# Editing a nanobody against a DUF2249 protein

The target is a DUF2249 domain-containing protein from Actinomycetes.

Target sequence: MKNLSILRRNTVMSLPISEKKGGCGCGHHNETPTLDARDLSPAIRHGAILGAIGQLQSGSSMDLIAPHNPLPLLEQVYELFGASVEITYVSEDPWTLNFAKS

Starting nanobody, numbered sequentially: EVQLVESGGGLVQPGGSLRLSCAASDYILKYYDMGWYRQAPGKGREFVAAILRSGNPLYADSVKGRFTISRDNSKNTVYLQMNSLRAEDTAVYYCAAEYDGDDDTQYWGQGTQVTVSS

Structure prediction before any mutation:
């Protein structure tokens, strides 16, 4: 009985992730999951990012878009995940980094 | 106040090496993450390497395996060892200090010219 109605839609403020749209014309790669942190509140920004990285399965990756080079965050990534997460700079306008879980 | 002075730039042939130094005032290296950026003529400033307060280094993909960043806290100095230099590494190189608590708190040196000429 965990009632399905309790499951009720999380809905509005949850991100509506539609990951099954048709493929794109770019090498047939579905998009790497992307977290755009430029508008996240400072109060939750680091926690949201670290939580997303922590949920990656082995062999998966994600991109982060940041308003600045996020060196303080990267210090925390090294402390929490060490070598299990590889960090790569993708671009600087906007600042985009890839985090790959090994 | 924070002052950063770069040195070690110069003219070098492709495949050569240079070591850049960034002398920082006071105890900057204990409280700031340190970085190197570069700017070629007509281009924007781009990230090269950083060394975090913990000592962990970060590199742009274009320089991984060729450049090594390090720090000597006893001399308040950060180094960038540049090996296997290429023409595209030609730029003015800037040292920067960035404080964790505030994205707007950055200090920059005056820059040092690196020219890789075939």
């Amino acid at each position: 009985m965990k009632n399905l109605s309790i499951l009720r839609r999380n809905t509005v403020m949850s991100l509506p992730i539609s990951e099954k749209k048709g493929g794109c014309g770019c090498g047939h790669h579905n998009e790497t999951p992307t977290l755009d942190a430029r508008d996240l509140s400072p109060a939750i920004r680091h926690g949201a990012i670290l939580g997303a990285i922590g949920q990656l399965q082995s062999g998966s990756s994600m991109d982060l878009i940041a308003p600045h080079n996020p060196l303080p965050l990267l210090e925390q990534v090294y402390e929490l995940f060490g070598a299990s997460v590889e960090i790569t700079y993708v671009s600087e306008d906007p600042w985009t980094l890839n985090f790959a879980k090994s | 106040e924070v002052q950063l002075v770069e040195s070690g730039g110069g003219l070098v042939q492709p495949g050569g090496s240079l070591r850049l130094s960034c002398a920082a005032s006071d105890y900057i290296l204990k409280y700031y993450d340190m970085g190197w950026y570069r700017q070629a003529p007509g281009k924007g400033r781009e990230f090269v390497a950083a060394i975090l307060r913990s000592g962990n280094p970060l590199y742009a993909d274009s320089v991984k395996g060729r450049f090594t960043i390090s720090r000597d806290n006893s001399k308040n100095t950060v180094y960038l060892q540049m090996n296997s230099l290429r023409a595209e590494d030609t730029a003015v190189y800037y040292c920067a200090a960035e404080y964790d608590g505030d994205d707007d708190t950055q200090y920059w040196g005056q820059g040092t010219q690196v020219t890789v000429s075939s």

Every structure and every effect on binding described here comes from computation, not from an experiment.

## Trial 1: D100E, D104Y

With D100E and D104Y, the binder is predicted to hold the target more firmly, and it becomes the template. In CDR3, D100 only packs against target P72, whereas the longer E100 adds a salt bridge to target R45 and a hydrogen bond to H46. Y104 rests on target H68, where D104 had no steady partner. The pose shifts, and binder R53 gains a backbone hydrogen bond to target E75. Either edit could be responsible.

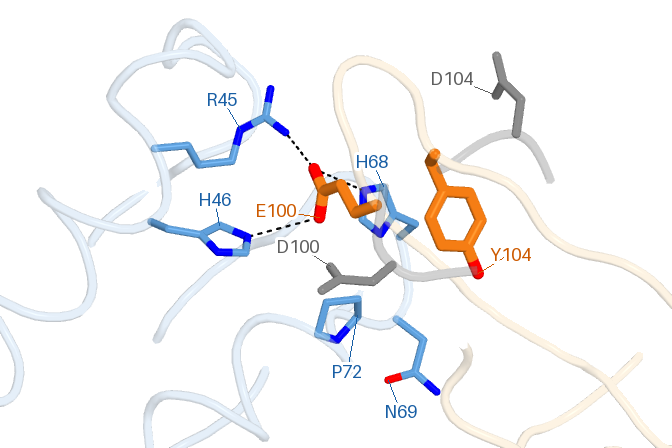
D100E and D104Y near target R45, H46, H68 and P72, with old side chains gray, new ones orange and target residues blue. Only one of the repeated predictions is pictured each time, with dashes for its possible hydrogen bonds; only those that persist from model to model count as bonds in the text.

## Trial 2: N56D, Y99S, Y104R

With N56D, Y99S and Y104R in place, the binder falls far short of the template in predicted binding. In the template, N56 lies against target Y78, Y99 grazes P72 and Y104 meets H68. The variant has no reliable pose, so blaming the lost rings or the new charges remains a guess.

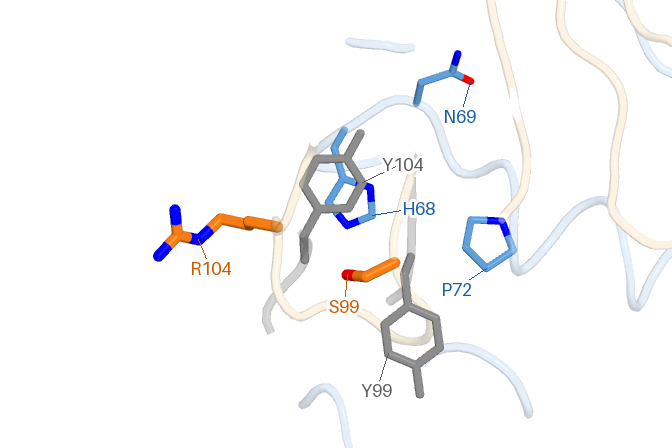
Y104R and Y99S overlaid on the earlier pose, near target H68, N69 and P72.

## Trial 3: E100D, D102P

Introducing E100D and D102P is expected to lower binding. D100 still reaches target H46 and P72 but loses the R45 salt bridge, plausibly because it is shorter. P102 gives up a faint contact with target P42, and the shifted pose costs binder R53 its backbone hydrogen bond. The shorter acid and the stiffer loop may both contribute.

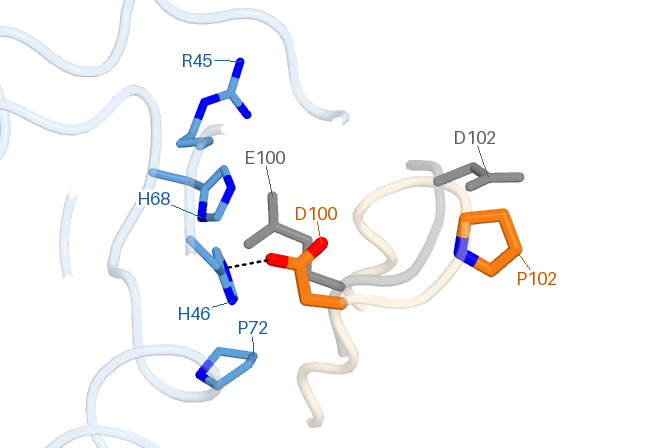
E100D and D102P near target R45, H46, H68 and P72.

## Trial 4: A50G, S54F

Swap in A50G and S54F, and the nanobody is modelled as a far weaker binder. In the template's CDR2, A50 sits against target L71 and S54 hydrogen-bonds to target E75. Glycine removes a packing methyl group and phenylalanine replaces a hydroxyl with a bulky ring, but the new pose is too uncertain to show which matters.

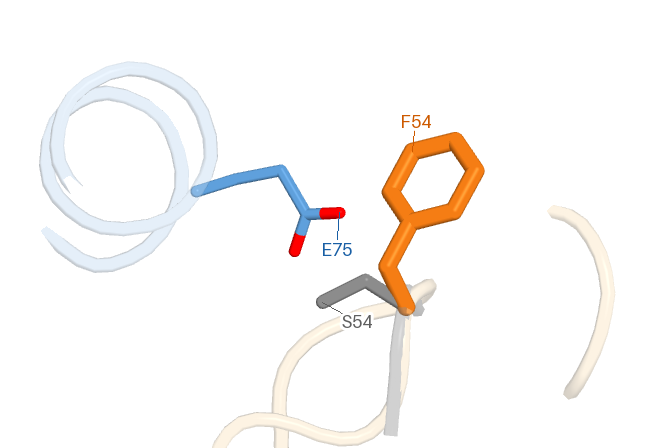
S54F overlaid on the earlier pose, near target E75.

## Trial 5: D33N, S54A, L58D

Following D33N, S54A and L58D, predicted affinity decreases sharply, and no dependable pose emerges. In the template, D33 touches target L71, S54 bonds to E75, and L58 covers L74 and Y78. Placing aspartate on that hydrophobic helix face is a likely cost, though the other edits cannot be excluded.

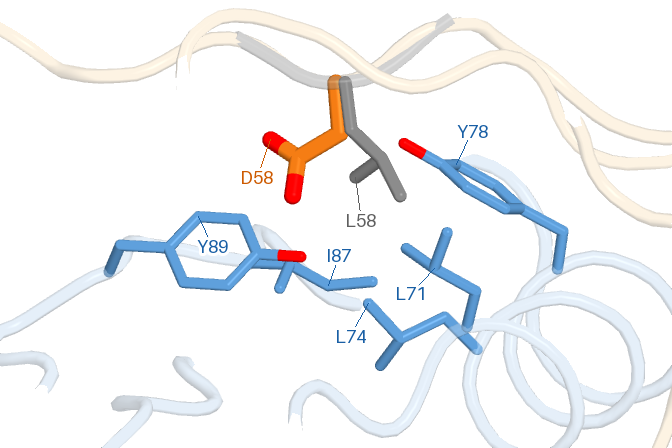
L58D overlaid on the earlier pose, near target L71, L74 and Y78.

## Trial 6: L58F, Y99R

With L58F and Y99R, the modelled binder grips more firmly and replaces the trial 1 design as the template. Where L58 met target L74 and Y78, F58 meets L71, L74 and E75; its broad ring may suit this largely nonpolar patch. R99 loses tyrosine's marginal contact with target P72. As the pose shifts, binder N56 gains a hydrogen bond to target E75, while binder D33 leaves both L71 and the like charge of E75.

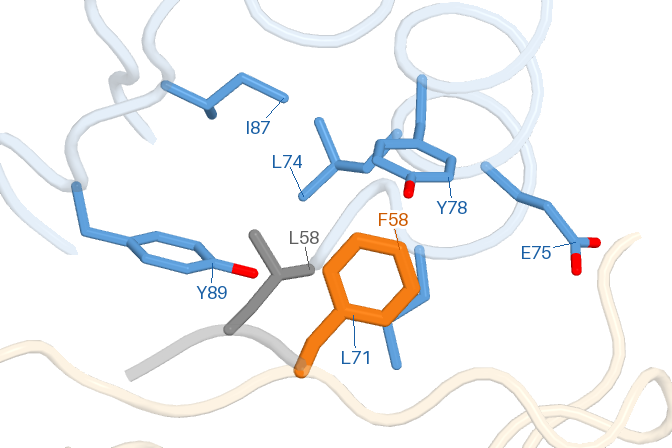
L58F near target L71, L74, E75 and Y78.

## Trial 7: D33A, N56Q, E98D

With D33A, N56Q and E98D in place, the binder outperforms the template in the prediction, and all three edits are kept. D33 only brushed target P72, whereas A33 settles against L71, a natural partner for a methyl group. Q56 trades the hydrogen bond to target E75 for packing on Y78. D98 fits against target L71 and P72, where E98 merely skimmed N69 and L71. The pose moves again, restoring binder R53's backbone bond but dropping other hydrogen bonds, so no edit earns sole credit.

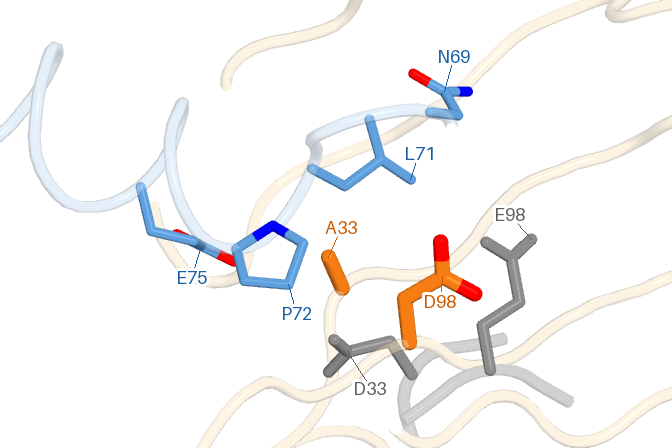
E98D and D33A near target N69, L71, P72 and E75.

## Trial 8: K30S, D102G

Introducing K30S and D102G leaves predicted binding about the same, and the template stays. Neither binder position has a lasting target contact before or after, which may explain why both charges seem dispensable.

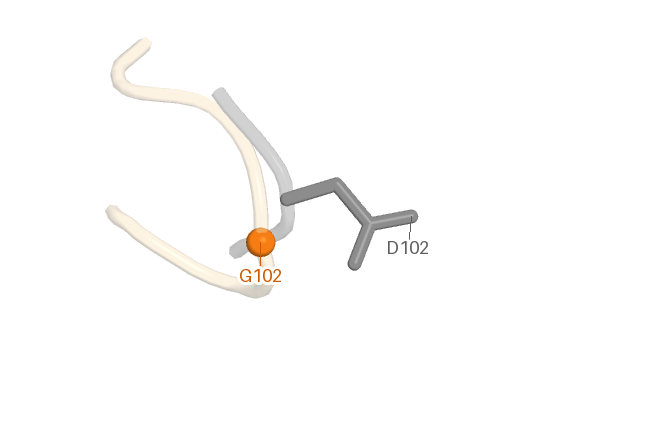
D102G, with no target residue close enough to draw.

## Trial 9: S54D, E100V

Swap in S54D and E100V, and the binder ends up far weaker in the prediction. D54 loses serine's contact with target Y78. V100 abandons target R45, H46 and P72 and lies against E75 instead. Valine's side chain cannot form glutamate's polar bonds, and an extra acid in CDR2 may be unwelcome near target E75.

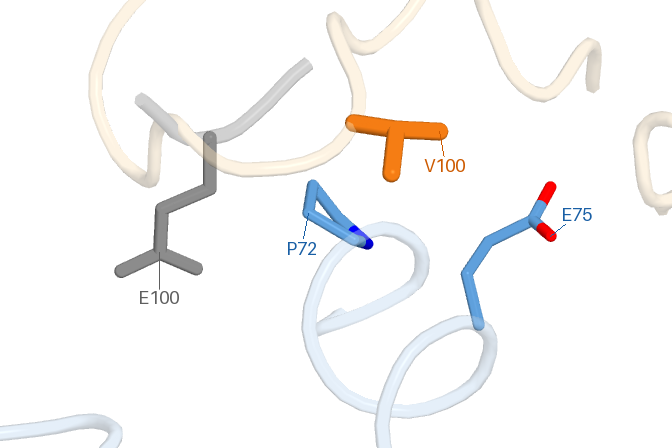
E100V near target P72 and E75, with the old binder overlaid on the new pose.

## Trial 10: R53G, Y104L

Following R53G and Y104L, computed affinity drops far below the template's. G53 keeps the backbone hydrogen bond to target E75 but loses arginine's salt bridge and packing. L104 no longer holds target H68 and P72, and binder E100 lets go of H46 and P72. New bonds from binder S54 to target E75 and binder D103 to target R45 apparently cannot compensate.

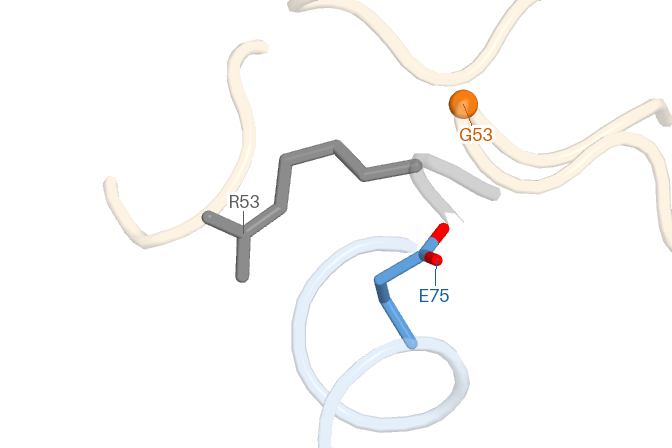
R53G near target E75.

## Trial 11: S54L, E100D

With S54L and E100D, the binder is predicted to hold about as firmly as the template, which is retained. D100 loses target R45 and H46 and only grazes P72. L54 leaves target Y78, while binder L52 and F58 take up that ring. This packing may offset the loss at position 100, which would explain the difference from trial 3.

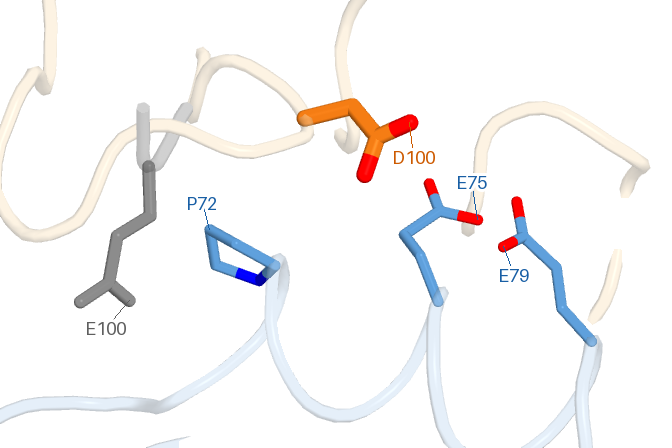
E100D near target P72, E75 and E79, with the old binder overlaid on the new pose.

## Trial 12: Y32F, S54M, P57T

With Y32F, S54M and P57T in place, the binder surpasses the template in computed binding and succeeds it. None of the new side chains contacts the target steadily, and of the old ones only S54 did, at Y78. Binder L52 and F58 again close onto that ring, this time with E100 retained. The benefit is probably indirect.

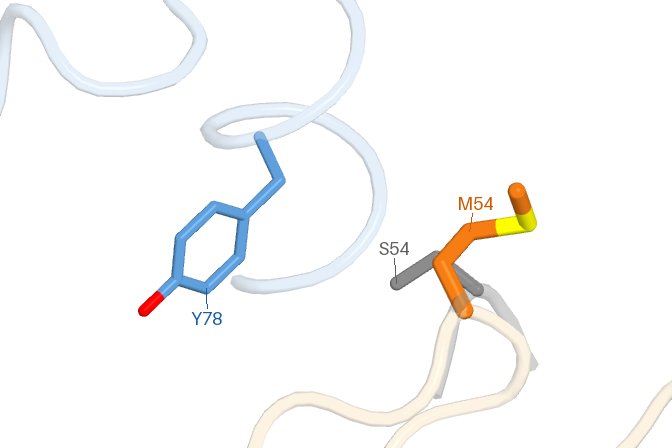
S54M near target Y78.

## Trial 13: L29I, T105V

Introducing L29I and T105V lowers predicted binding, so the pair is dropped. Both binder positions lack a steady target partner before and after, and the contacts do not explain the loss.

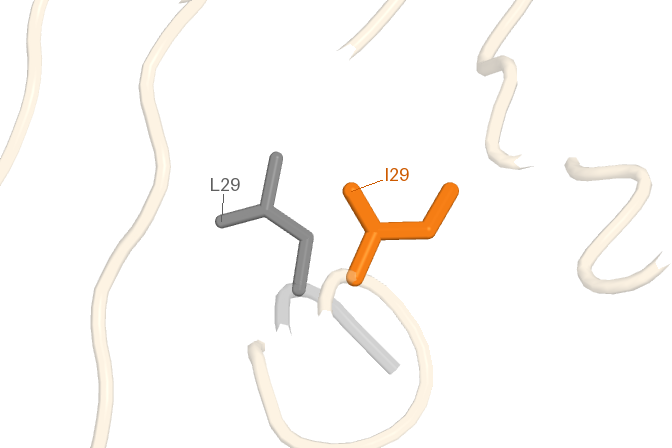
L29I, with no target residue close enough to draw.

## Trial 14: L52Y, D98Y, Y104F

Swap in L52Y, D98Y and Y104F, and a much weaker binder is predicted, with no trustworthy pose. In the template, L52 nestles among target L71, L74, E75 and Y78, while D98 meets P72 and Y104 meets H68. Tyrosine may be too large for position 52, although that edit is not tested alone.

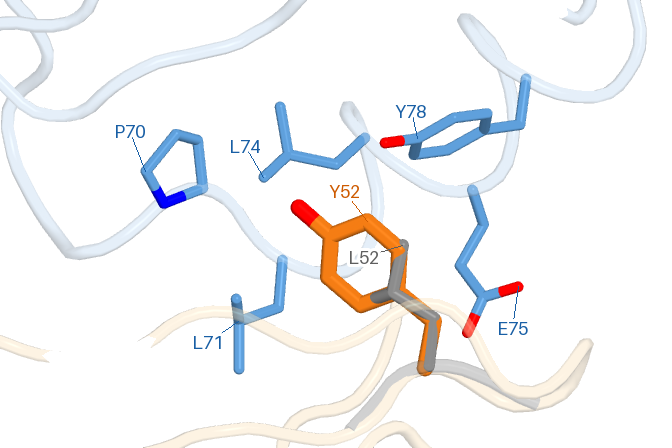
L52Y overlaid on the earlier pose, near target L71, L74, E75 and Y78.

## Trial 15: R53K, M54R, D98K

Following R53K, M54R and D98K, modelled affinity decreases greatly. K53 stays positive yet loses arginine's salt bridges to target E75 and E79, which R54 scarcely reaches. K98 keeps target P72 and adds a hydrogen bond to the N69 backbone. In the shifted pose, CDR3 gains other hydrogen bonds but loses E100's packing on target H46 and P72. The losses seem to outweigh the additions.

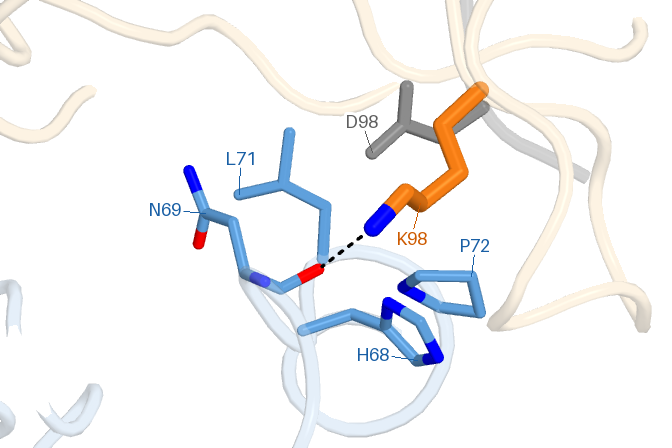
D98K near target H68, N69, L71 and P72.

## Trial 16: A33P, D98Y, R99E

With A33P, D98Y and R99E, the binder is expected to hold less firmly, and the template stands. P33 retains target L71, Y98 adds L71 to its P72 contact, and position 99 still only brushes P72. The pose shifts and binder E100 stops packing against target H46, a possible cause of the decline.

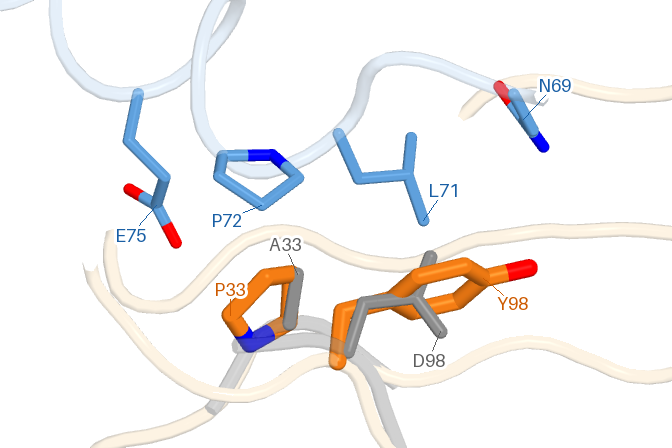
D98Y and A33P near target N69, L71, P72 and E75.

## Trial 17: L29I, D103E

With L29I and D103E in place, the binder is predicted to outperform the template, and both edits are kept. Neither position touches the target steadily in either design, so the contacts offer no explanation. L29I also appears in trial 13, a reminder that a pair's outcome cannot be assigned to one member.

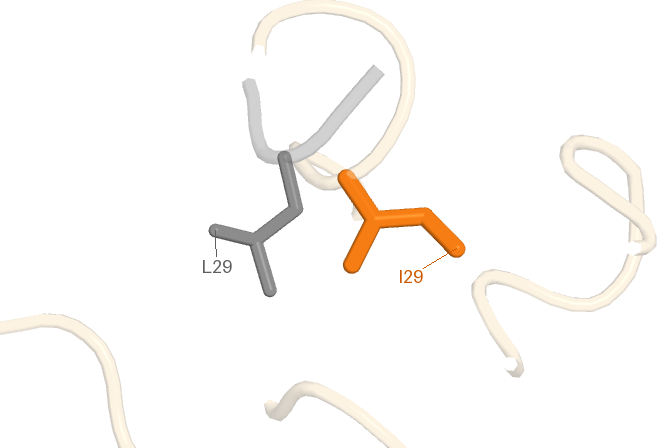
L29I, with the old binder overlaid on the new pose and no target residue close enough to draw.

## What this target wants

The trial 17 design is the best overall, with a confidently modelled interface and far better predicted binding than the start.

Final sequence: EVQLVESGGGLVQPGGSLRLSCAASDYIIKYFAMGWYRQAPGKGREFVAAILRMGQTFYADSVKGRFTISRDNSKNTVYLQMNSLRAEDTAVYYCAADREGDEYTQYWGQGTQVTVSS

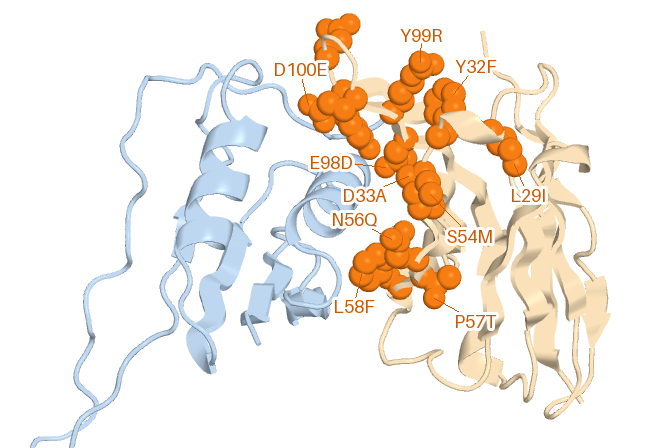
The final complex, with the target pale blue, the binder pale orange and side chains that differ from the start as orange spheres.

The predictions favor nonpolar cover for target L71, L74 and Y78. The binder supplies small alanines at 33 and 50, leucine at 52, and phenylalanine at 58, which also reaches target I87 and Y89. Binder Q56 flanks target Y78, and arginine at 53 pairs with target E75. In the unedited framework, Y37 meets target N69 and W95, while F47 meets Y89, E92 and W95.

In CDR3, the favored residues are a short aspartate at 98 against target P72, glutamate at 100 against H46 and P72, and tyrosine at 104 against H68. E100's salt bridge to target R45 is absent from the final model, so its packing may matter as much as its charge.

Because every trial combines edits, the warnings are inferences. The predictions disfavor designs with an acid at binder position 54 or 58, glycine at 50, a bulky ring at 52, glycine or lysine at 53, tyrosine or lysine at 98, valine at 100, or no aromatic ring at 104.